A binder for this bacteriophage protein faces a mixed chemical problem: the site is largely helical, with oily side chains lying close to charged and polar ones. Covering the former pays only if the latter keep their water or find new partners.

The target sequence is: MLNLKAVTAGLATVAALISAPSAHADRVDDYVAAYGQDAICPVLDEYPTNAGILGIVNHLVDSEGFTSYSAGLVIAHSVILFCPKHVSVLRKFADTYNGTRSV

The starting binder, a nanobody, is: QVQLVESGGGLVQAGGSLRLSCAASGATSILNAMTWFRQAPGKEREFVAAVSLVADVTTYLPSVKGRFTISRDNAKNTVYLQMSSLKPEDTAVYYCGGLTLDGVRRRDDYKYWGQGTQVTVSS

This is the structural model for those sequences.
């Protein structure tokens, strides 16, 4: 089941751009290493939108068995490492589903 | 432009250690991340490790996790790959690649590459 709040919490590491390492489960790190540059980033290159993020999340949850939270971490780390131009679209997604109504 | 130069390769016995360096020079402020790849004879180039230059995020090829550590020294514009517990299967030419915001769209064509440094691990 897709939990958009959990996805947004996983994406929050991008929004903070924190200096501390984002230590998380080895499976997230393994997937980022294998697919971040070659699959996740190209999807965002073509679909830099909330729908593009949701498409990746749905694949990660439904086909790869990630939780909604860890799917968000996969996307965030892939973007930070391999396609940082997409940080803005991740922030927009997080703002949409964290109850941000500001302009 | 950015130039990347790898160093630190060599011949080492299995179980040994090496530290590779990738020194960047030129317009280095355009770099957002640095990546190590390796290529053994007759094989495709293989991702090894990446580090962000603007955030504290790294990732590793699963077979090297716990043995290799990527790190950066922003003051020297240098990224390191500390390799420990080396195995004969780690034998390859190691390359560093540099990523910018603009140059990432073609996954098989990093804009900036070094010339490579040979690592040979004997049994």
């Amino acid at each position: 089941m897709l939990n958009l709040k959990a996805v947004t919490a996983g994406l929050a590491t991008v929004a903070a751009l924190i200096s501390a390492p984002s230590a998380h489960a080895d499976r997230v790190d393994d997937y980022v290493a294998a697919y971040g540059q070659d699959a996740i980033c190209p999807v965002l290159d073509e679909y830099p939108t909330n729908a593009g993020i949701l498409g990746i999340v749905n694949h990660l949850v439904d086909s790869e068995g990630f939780t909604s939270y860890s799917a968000g971490l996969v996307i965030a780390h892939s973007v930070i490492l391999f396609c940082p131009k997409h940080v803005s679209v991740l922030r927009k997604f997080a703002d949409t589903y964290n109850g941000t109504r500001s302009v | 432009q950015v130039q990347l130069v790898e160093s630190g390769g060599g011949l080492v016995q299995a179980g040994g250690s090496l530290r590779l360096s990738c020194a960047a020079s030129g317009a280095t402020s355009i770099l957002n991340a640095m990546t190590w790849f390796r290529q053994a004879p007759g094989k495709e180039r293989e991702f090894v490790a990446a580090v962000s230059l603007v955030a504290d995020v790294t990732t590793y090829l699963p077979s090297v996790k716990g043995r290799f550590t990527i790190s950066r020294d922003n003051a020297k514009n240098t990224v390191y790959l500390q390799m420990s517990s080396l195995k004969p299967e780690d034998t390859a030419v190691y390359y560093c690649g540099g990523l910018t915001l603009d140059g990432v769209r073609r996954r098989d064509d990093y804009k900036y590459w070094g010339q490579g440094t040979q690592v040979t691990v004997s049994s």

Residues are numbered sequentially along each chain, without an antibody numbering scheme, and all substitutions are in the binder. Every structure and binding effect here is computed, not measured. Each trial is compared with the running best, initially the starting design.

Is A55W/V57N/L101E predicted to compromise recognition of the target? Yes, severely, and no reliable pose emerges. In CDR2, Ala55 grazes the target's Ile80 and Val57 packs against its His77, Ile80 and Leu81; in CDR3, Leu101 rests on its Pro84 and Lys85. Added bulk or polarity could disturb these contacts, but the three effects cannot be separated.

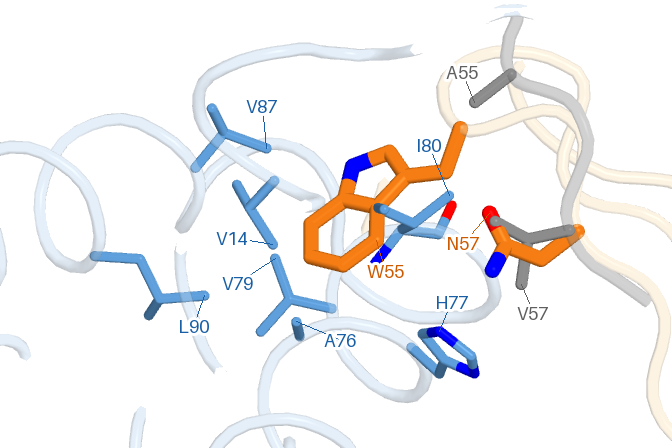
V57N and A55W, overlaid on the earlier pose near the target's His77 and Ile80, with old side chains gray, new ones orange and target residues blue. These views use one predicted model apiece and draw its polar contacts as dashes; the text goes by what most predictions agree on, which may be fewer bonds.

Would L99I tighten or loosen the modelled grip? Tighten it greatly, making this the running best. Both isomers pack against the target's Phe82, but the binder's Val104 now adds a backbone hydrogen bond to that residue. Isoleucine branches nearer the backbone, which may help position CDR3.

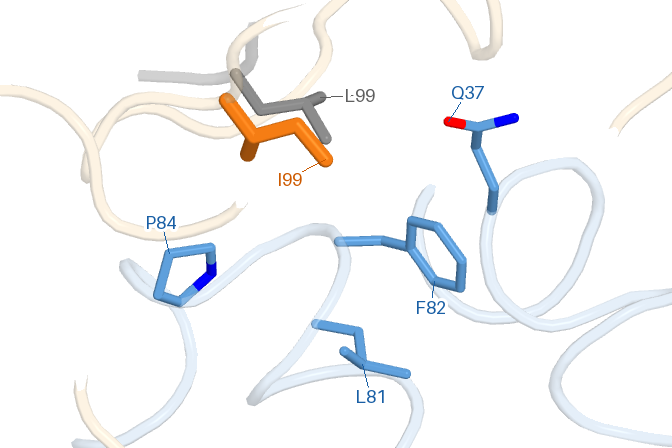
L99I with the target's Leu81, Phe82 and Pro84.

Is predicted complex formation favoured or disfavoured by A50G? Strongly disfavoured. Ala50 in CDR2 packs on the target's Phe82, whereas glycine only brushes its Leu81. The pose shifts, costing the binder's Lys65 its salt bridge to the target's Asp29, and Leu101 its hold on the target's Pro84 and Lys85 backbone. One methyl group apparently helps seat the binder.

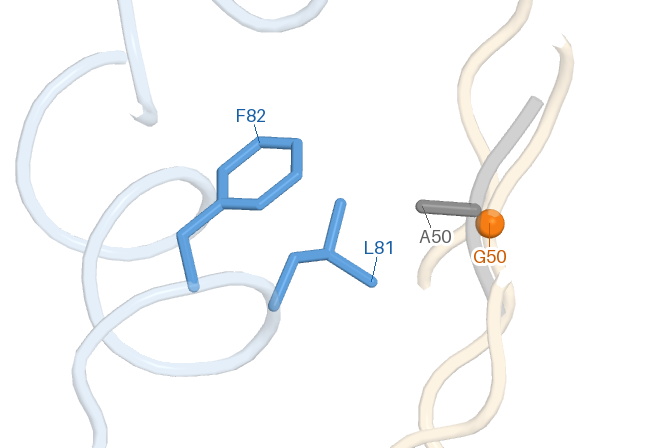
A50G with the target's Leu81 and Phe82.

Does A50Y compromise computed recognition? Yes, badly, leaving no trustworthy pose. Tyrosine probably cannot fit where alanine meets the target's Phe82. Together with the glycine result, this suggests a space sized for a small side chain.

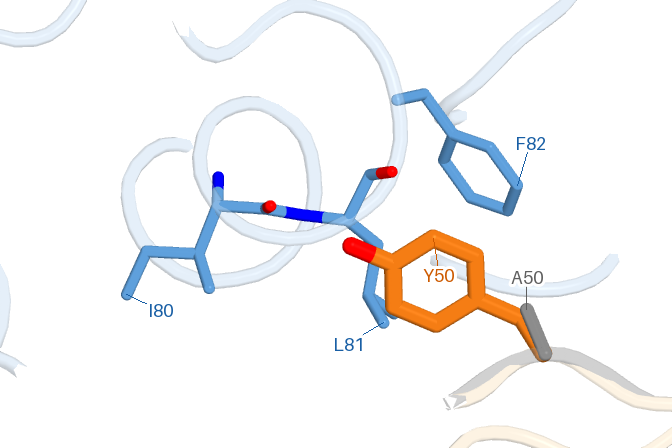
A50Y, overlaid on the earlier pose beside the target's Ile80, Leu81 and Phe82.

Would A55W alone be expected to tighten or loosen the grip? Loosen it considerably. In the running best, Ala55 packs on the target's Leu17. Tryptophan lies against the target's Ile80 instead, and the binder's Arg107 stops packing on the target's Asp38. The large ring may disturb the wider fit.

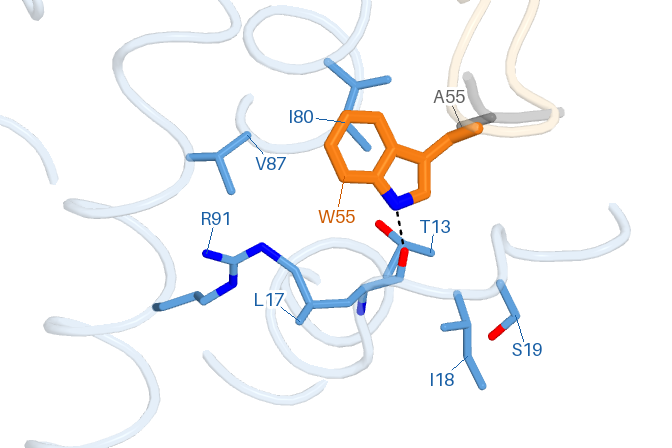
A55W with the target's Leu17, Ile18 and Ile80.

Is the modelled complex favoured or disfavoured by D102G? Heavily disfavoured, with no dependable pose. Asp102 in CDR3 makes a hydrogen bond involving backbone with the target's Lys85. Glycine removes a negative charge near that lysine and adds flexibility, and either might hurt.

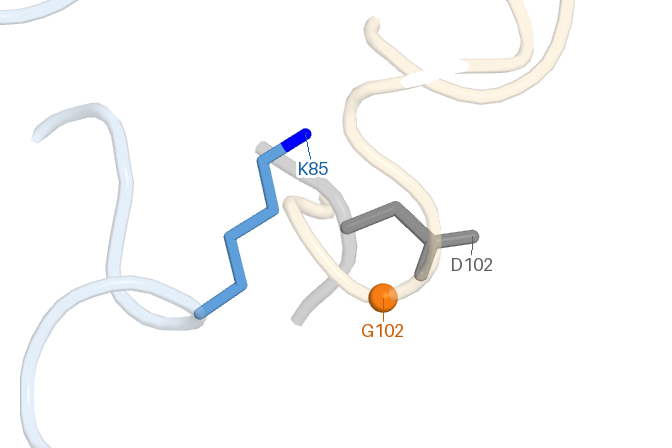
D102G, overlaid on the earlier pose near the target's Lys85.

Does T100I compromise predicted recognition? Yes, clearly. Thr100 in CDR3 just reaches the target's Pro84, and isoleucine finds no lasting contact. The binder's Ile99 gains packing on Pro84, but its Val104 loses the hydrogen bond to the target's Phe82, and Arg107 its packing on the target's Asp38. Threonine may matter mainly for loop shape.

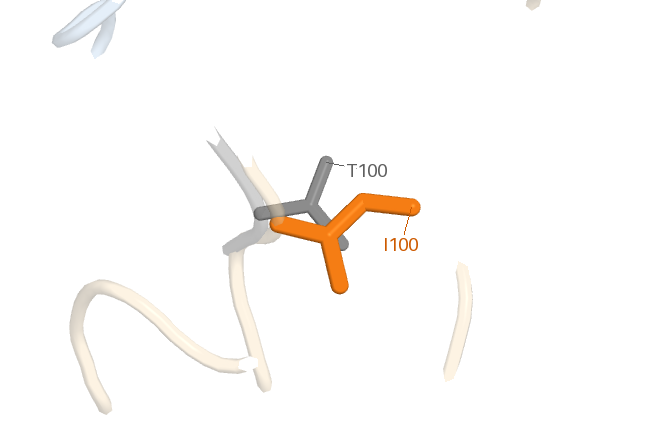
T100I, with no target residue close enough to draw.

Would G103K tighten or loosen the computed grip? Loosen it sharply, and no convincing pose remains. Gly103 in CDR3 skims the target's Phe82, Cys83 and Pro84. Such a close approach may leave no room for a side chain, or need a bend that suits glycine.

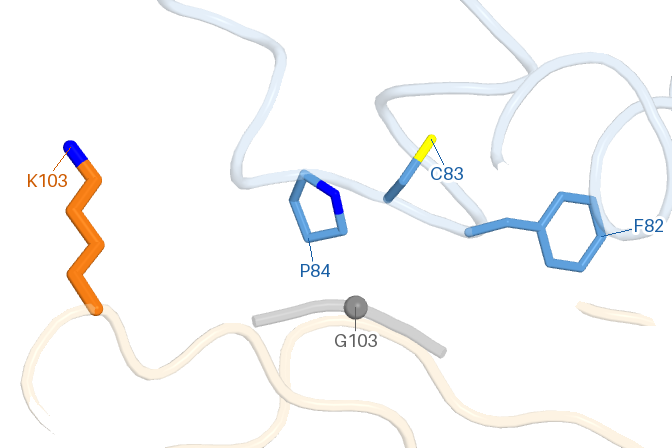
G103K, overlaid on the earlier pose by the target's Phe82, Cys83 and Pro84.

Is complex formation predicted to be favoured or disfavoured by T59I/G103P/V104R? Strongly disfavoured. Thr59 in CDR2 hydrogen-bonds to the backbone of the target's Asp29 and packs on its Val32, Ala33, Leu81 and Phe82. Isoleucine keeps much of the packing but loses that bond and Phe82. The binder's Pro103 and Arg104 make no stable contact, so the backbone bond to Phe82 goes too, and the pose shifts. No single substitution can be blamed.

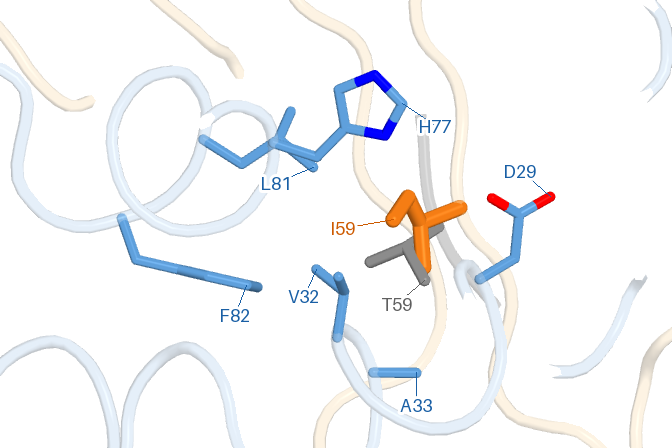
T59I with the target's Asp29, Val32, Ala33, Leu81 and Phe82.

Does Y110L compromise recognition in the model? Yes, severely, with no credible pose. Tyr110 in CDR3 both packs against and hydrogen-bonds to the target's Gln37. Leucine is shorter and lacks the hydroxyl, so it probably suits this polar partner poorly.

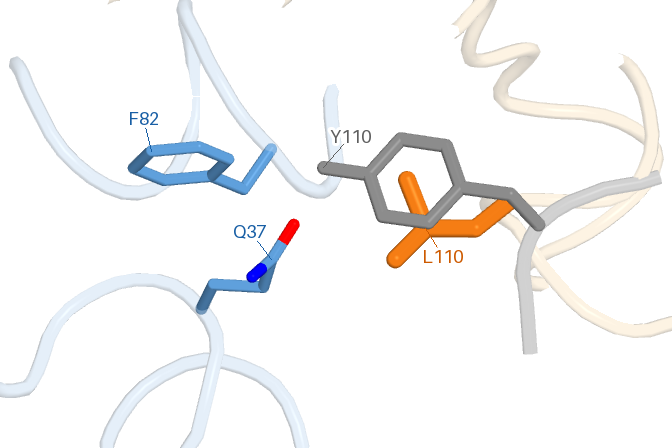
Y110L, overlaid on the earlier pose near the target's Gln37 and Phe82.

Would N32Y/L101S/D102E tighten or loosen the predicted grip? Tighten it, and all three enter the running best. Tyr32 in CDR1 packs on the target's Pro84, as asparagine did. Ser101 gives up leucine's packing on the target's Pro84 and Lys85 but keeps the backbone hydrogen bond to Lys85. Glu102, longer than aspartate, trades a hydrogen bond for a salt bridge with that lysine. This trial alone cannot divide the credit.

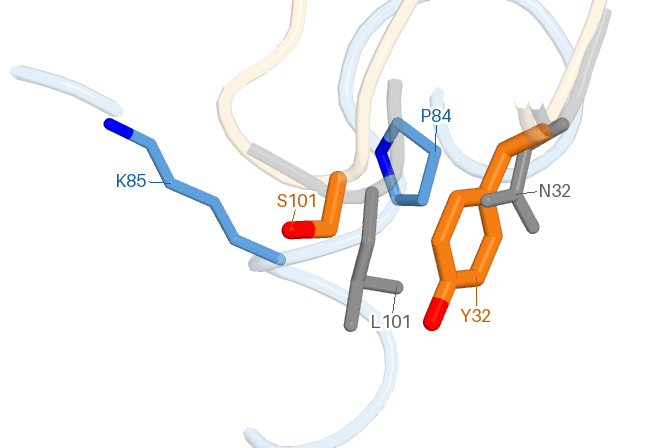
L101S and N32Y with the target's Pro84 and Lys85.

Is the computed complex favoured or disfavoured by T59M? Greatly disfavoured. Thr59 now hydrogen-bonds to the target's backbone at Asp29 and Ala33. Methionine reaches the target's His77 but loses these bonds and the packing on Ala33 and Phe82. As with isoleucine, a greasy side chain seems a poor substitute for a compact one bearing a hydroxyl.

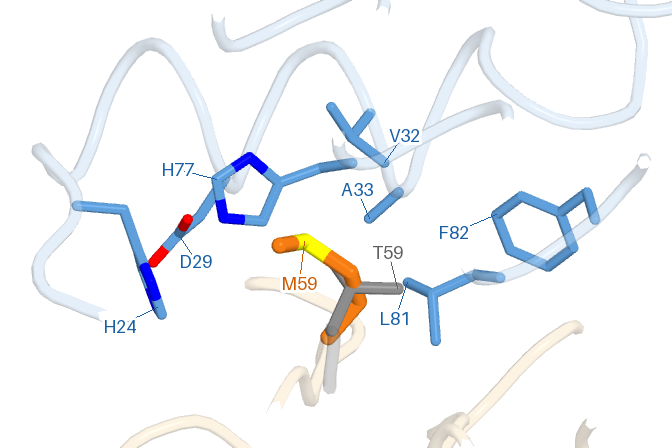
T59M with the target's Asp29, Ala33, His77 and Phe82.

Is Y110V expected to compromise recognition? Yes, drastically, and no pose can be trusted. Like leucine, valine cannot reproduce tyrosine's hydrogen bond to the target's Gln37, although the missing ring could also matter.

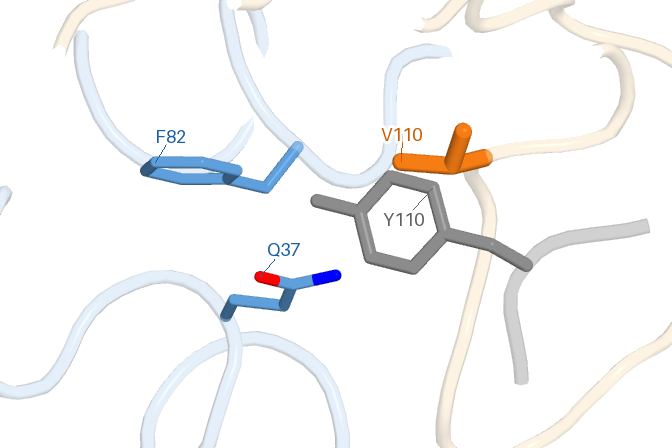
Y110V, overlaid on the earlier pose near the target's Gln37 and Phe82.

Would R106G tighten or loosen the modelled grip? Tighten it, giving a new running best. Arg106 in CDR3 hardly meets the target's Gln37 and Asp38, while glycine forms a backbone-to-backbone hydrogen bond with Gln37. Shedding the side chain plausibly lets the loop turn or approach more closely.

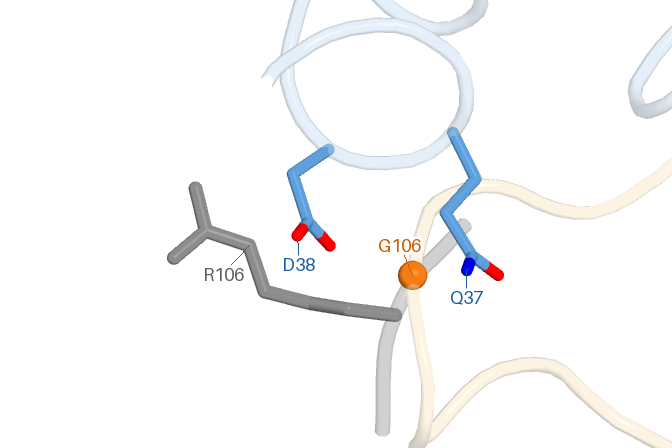
R106G with the target's Gln37 and Asp38.

Is predicted complex formation favoured or disfavoured by E102V/G103P/G106F? Strongly disfavoured, without a reliable pose. Valine cannot keep Glu102's salt bridge to the target's Lys85, and the binder also loses the glycines beside the target's Phe82 and Gln37. Lost charge, stiffness and crowding could each contribute.

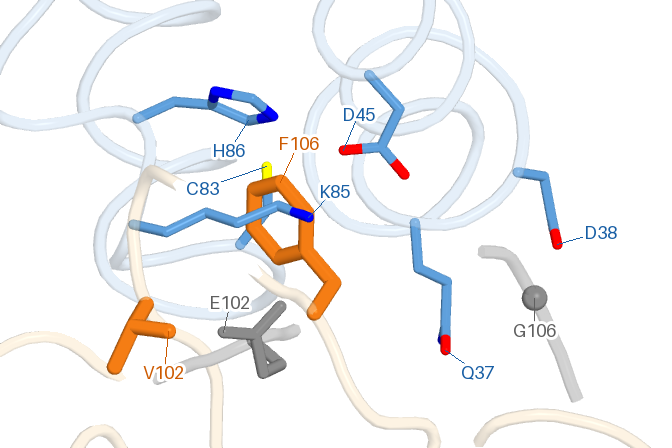
G106F and E102V, overlaid on the earlier pose near the target's Gln37, Asp38 and Lys85.

Does S52E/I99K/G106L compromise computed recognition? Yes, severely; the pose is uncertain. Ser52 in CDR2 grazes the target's Ile80 and Leu81, and Ile99 packs on its Phe82, so two charges arrive at oily surfaces. Leucine also replaces the glycine bonded to the target's Gln37. Any of these might be costly.

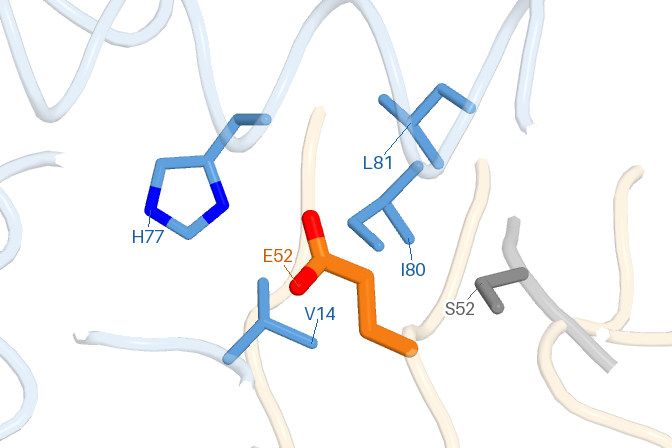
S52E with the target's His77, Ile80 and Leu81.

Would S101R/G106W/R107K tighten or loosen the expected grip? Loosen it greatly. Arg101 keeps the backbone bond to the target's Lys85 and adds packing, though against a like charge. Trp106 packs on the target's Asp38 but forfeits the bond to its Gln37. Lys107 gains a hydrogen bond to Asp38, which arginine scarcely touched, while the binder's Val104 stops packing on the target's Phe82. The new contacts apparently fail to offset the losses.

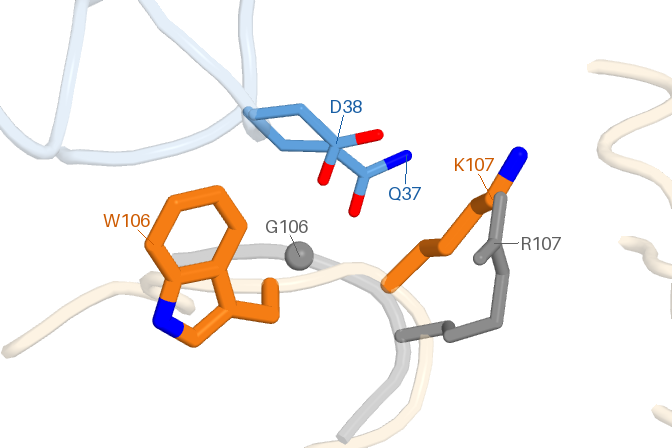
G106W and R107K with the target's Gln37 and Asp38.

Is the modelled complex favoured or disfavoured by S101L? Strongly disfavoured. Leucine again packs on the target's Pro84 and Lys85, but the backbone bond to Lys85 disappears, as does the salt bridge from the binder's Glu102. Its Thr59 and Lys65 also lose hydrogen bonds to the target's Ala33 and Asp26. This isolates serine as valuable in the present loop, probably because it leaves room for the polar contacts.

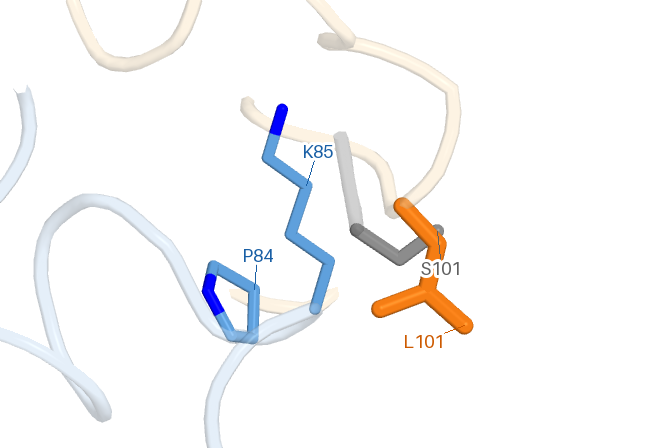
S101L with the target's Pro84 and Lys85.

The best design overall carries N32Y/L99I/L101S/D102E/R106G. It is predicted to bind far better than the start, with a confidently modelled interface.

Its sequence is: QVQLVESGGGLVQAGGSLRLSCAASGATSILYAMTWFRQAPGKEREFVAAVSLVADVTTYLPSVKGRFTISRDNAKNTVYLQMSSLKPEDTAVYYCGGITSEGVRGRDDYKYWGQGTQVTVSS

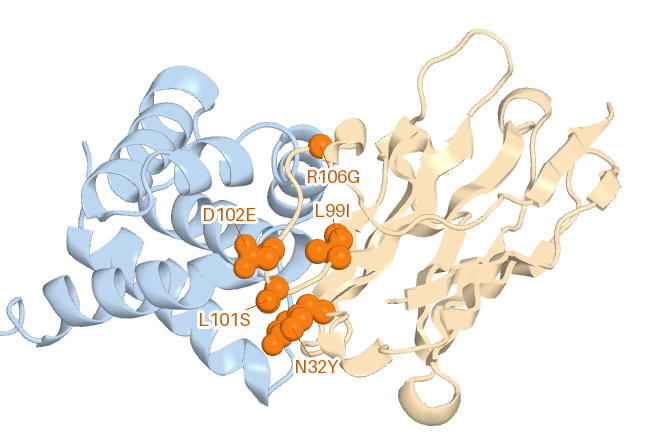
The final complex, with the target pale blue, the binder pale orange and side chains that differ from the start as orange spheres.

The predictions favour a close nonpolar fit around the target's Leu81 and Phe82, supplied by the binder's Phe47, Ala50, Val57, Ile99 and Val104, with Tyr32 covering the target's Pro84. Position 50 suits alanine, and position 99 prefers isoleucine to leucine.

Around this core, they favour well-placed polar groups. The binder's Thr59 bonds to the target's backbone and Tyr110 to its Gln37. The binder's Lys65, Arg105 and Glu102 pair with the target's Asp30, Asp45 and Lys85, respectively. CDR3 also binds backbone to backbone, joining Ser101, Val104 and Gly106 to the target's Lys85, Phe82 and Gln37.

On this computed evidence, keep Thr100, Ser101 and the glycines at binder positions 103 and 106. Avoid large rings at 50 and 55, and avoid trading the hydroxyl-bearing residues at 59 and 110 for purely greasy ones.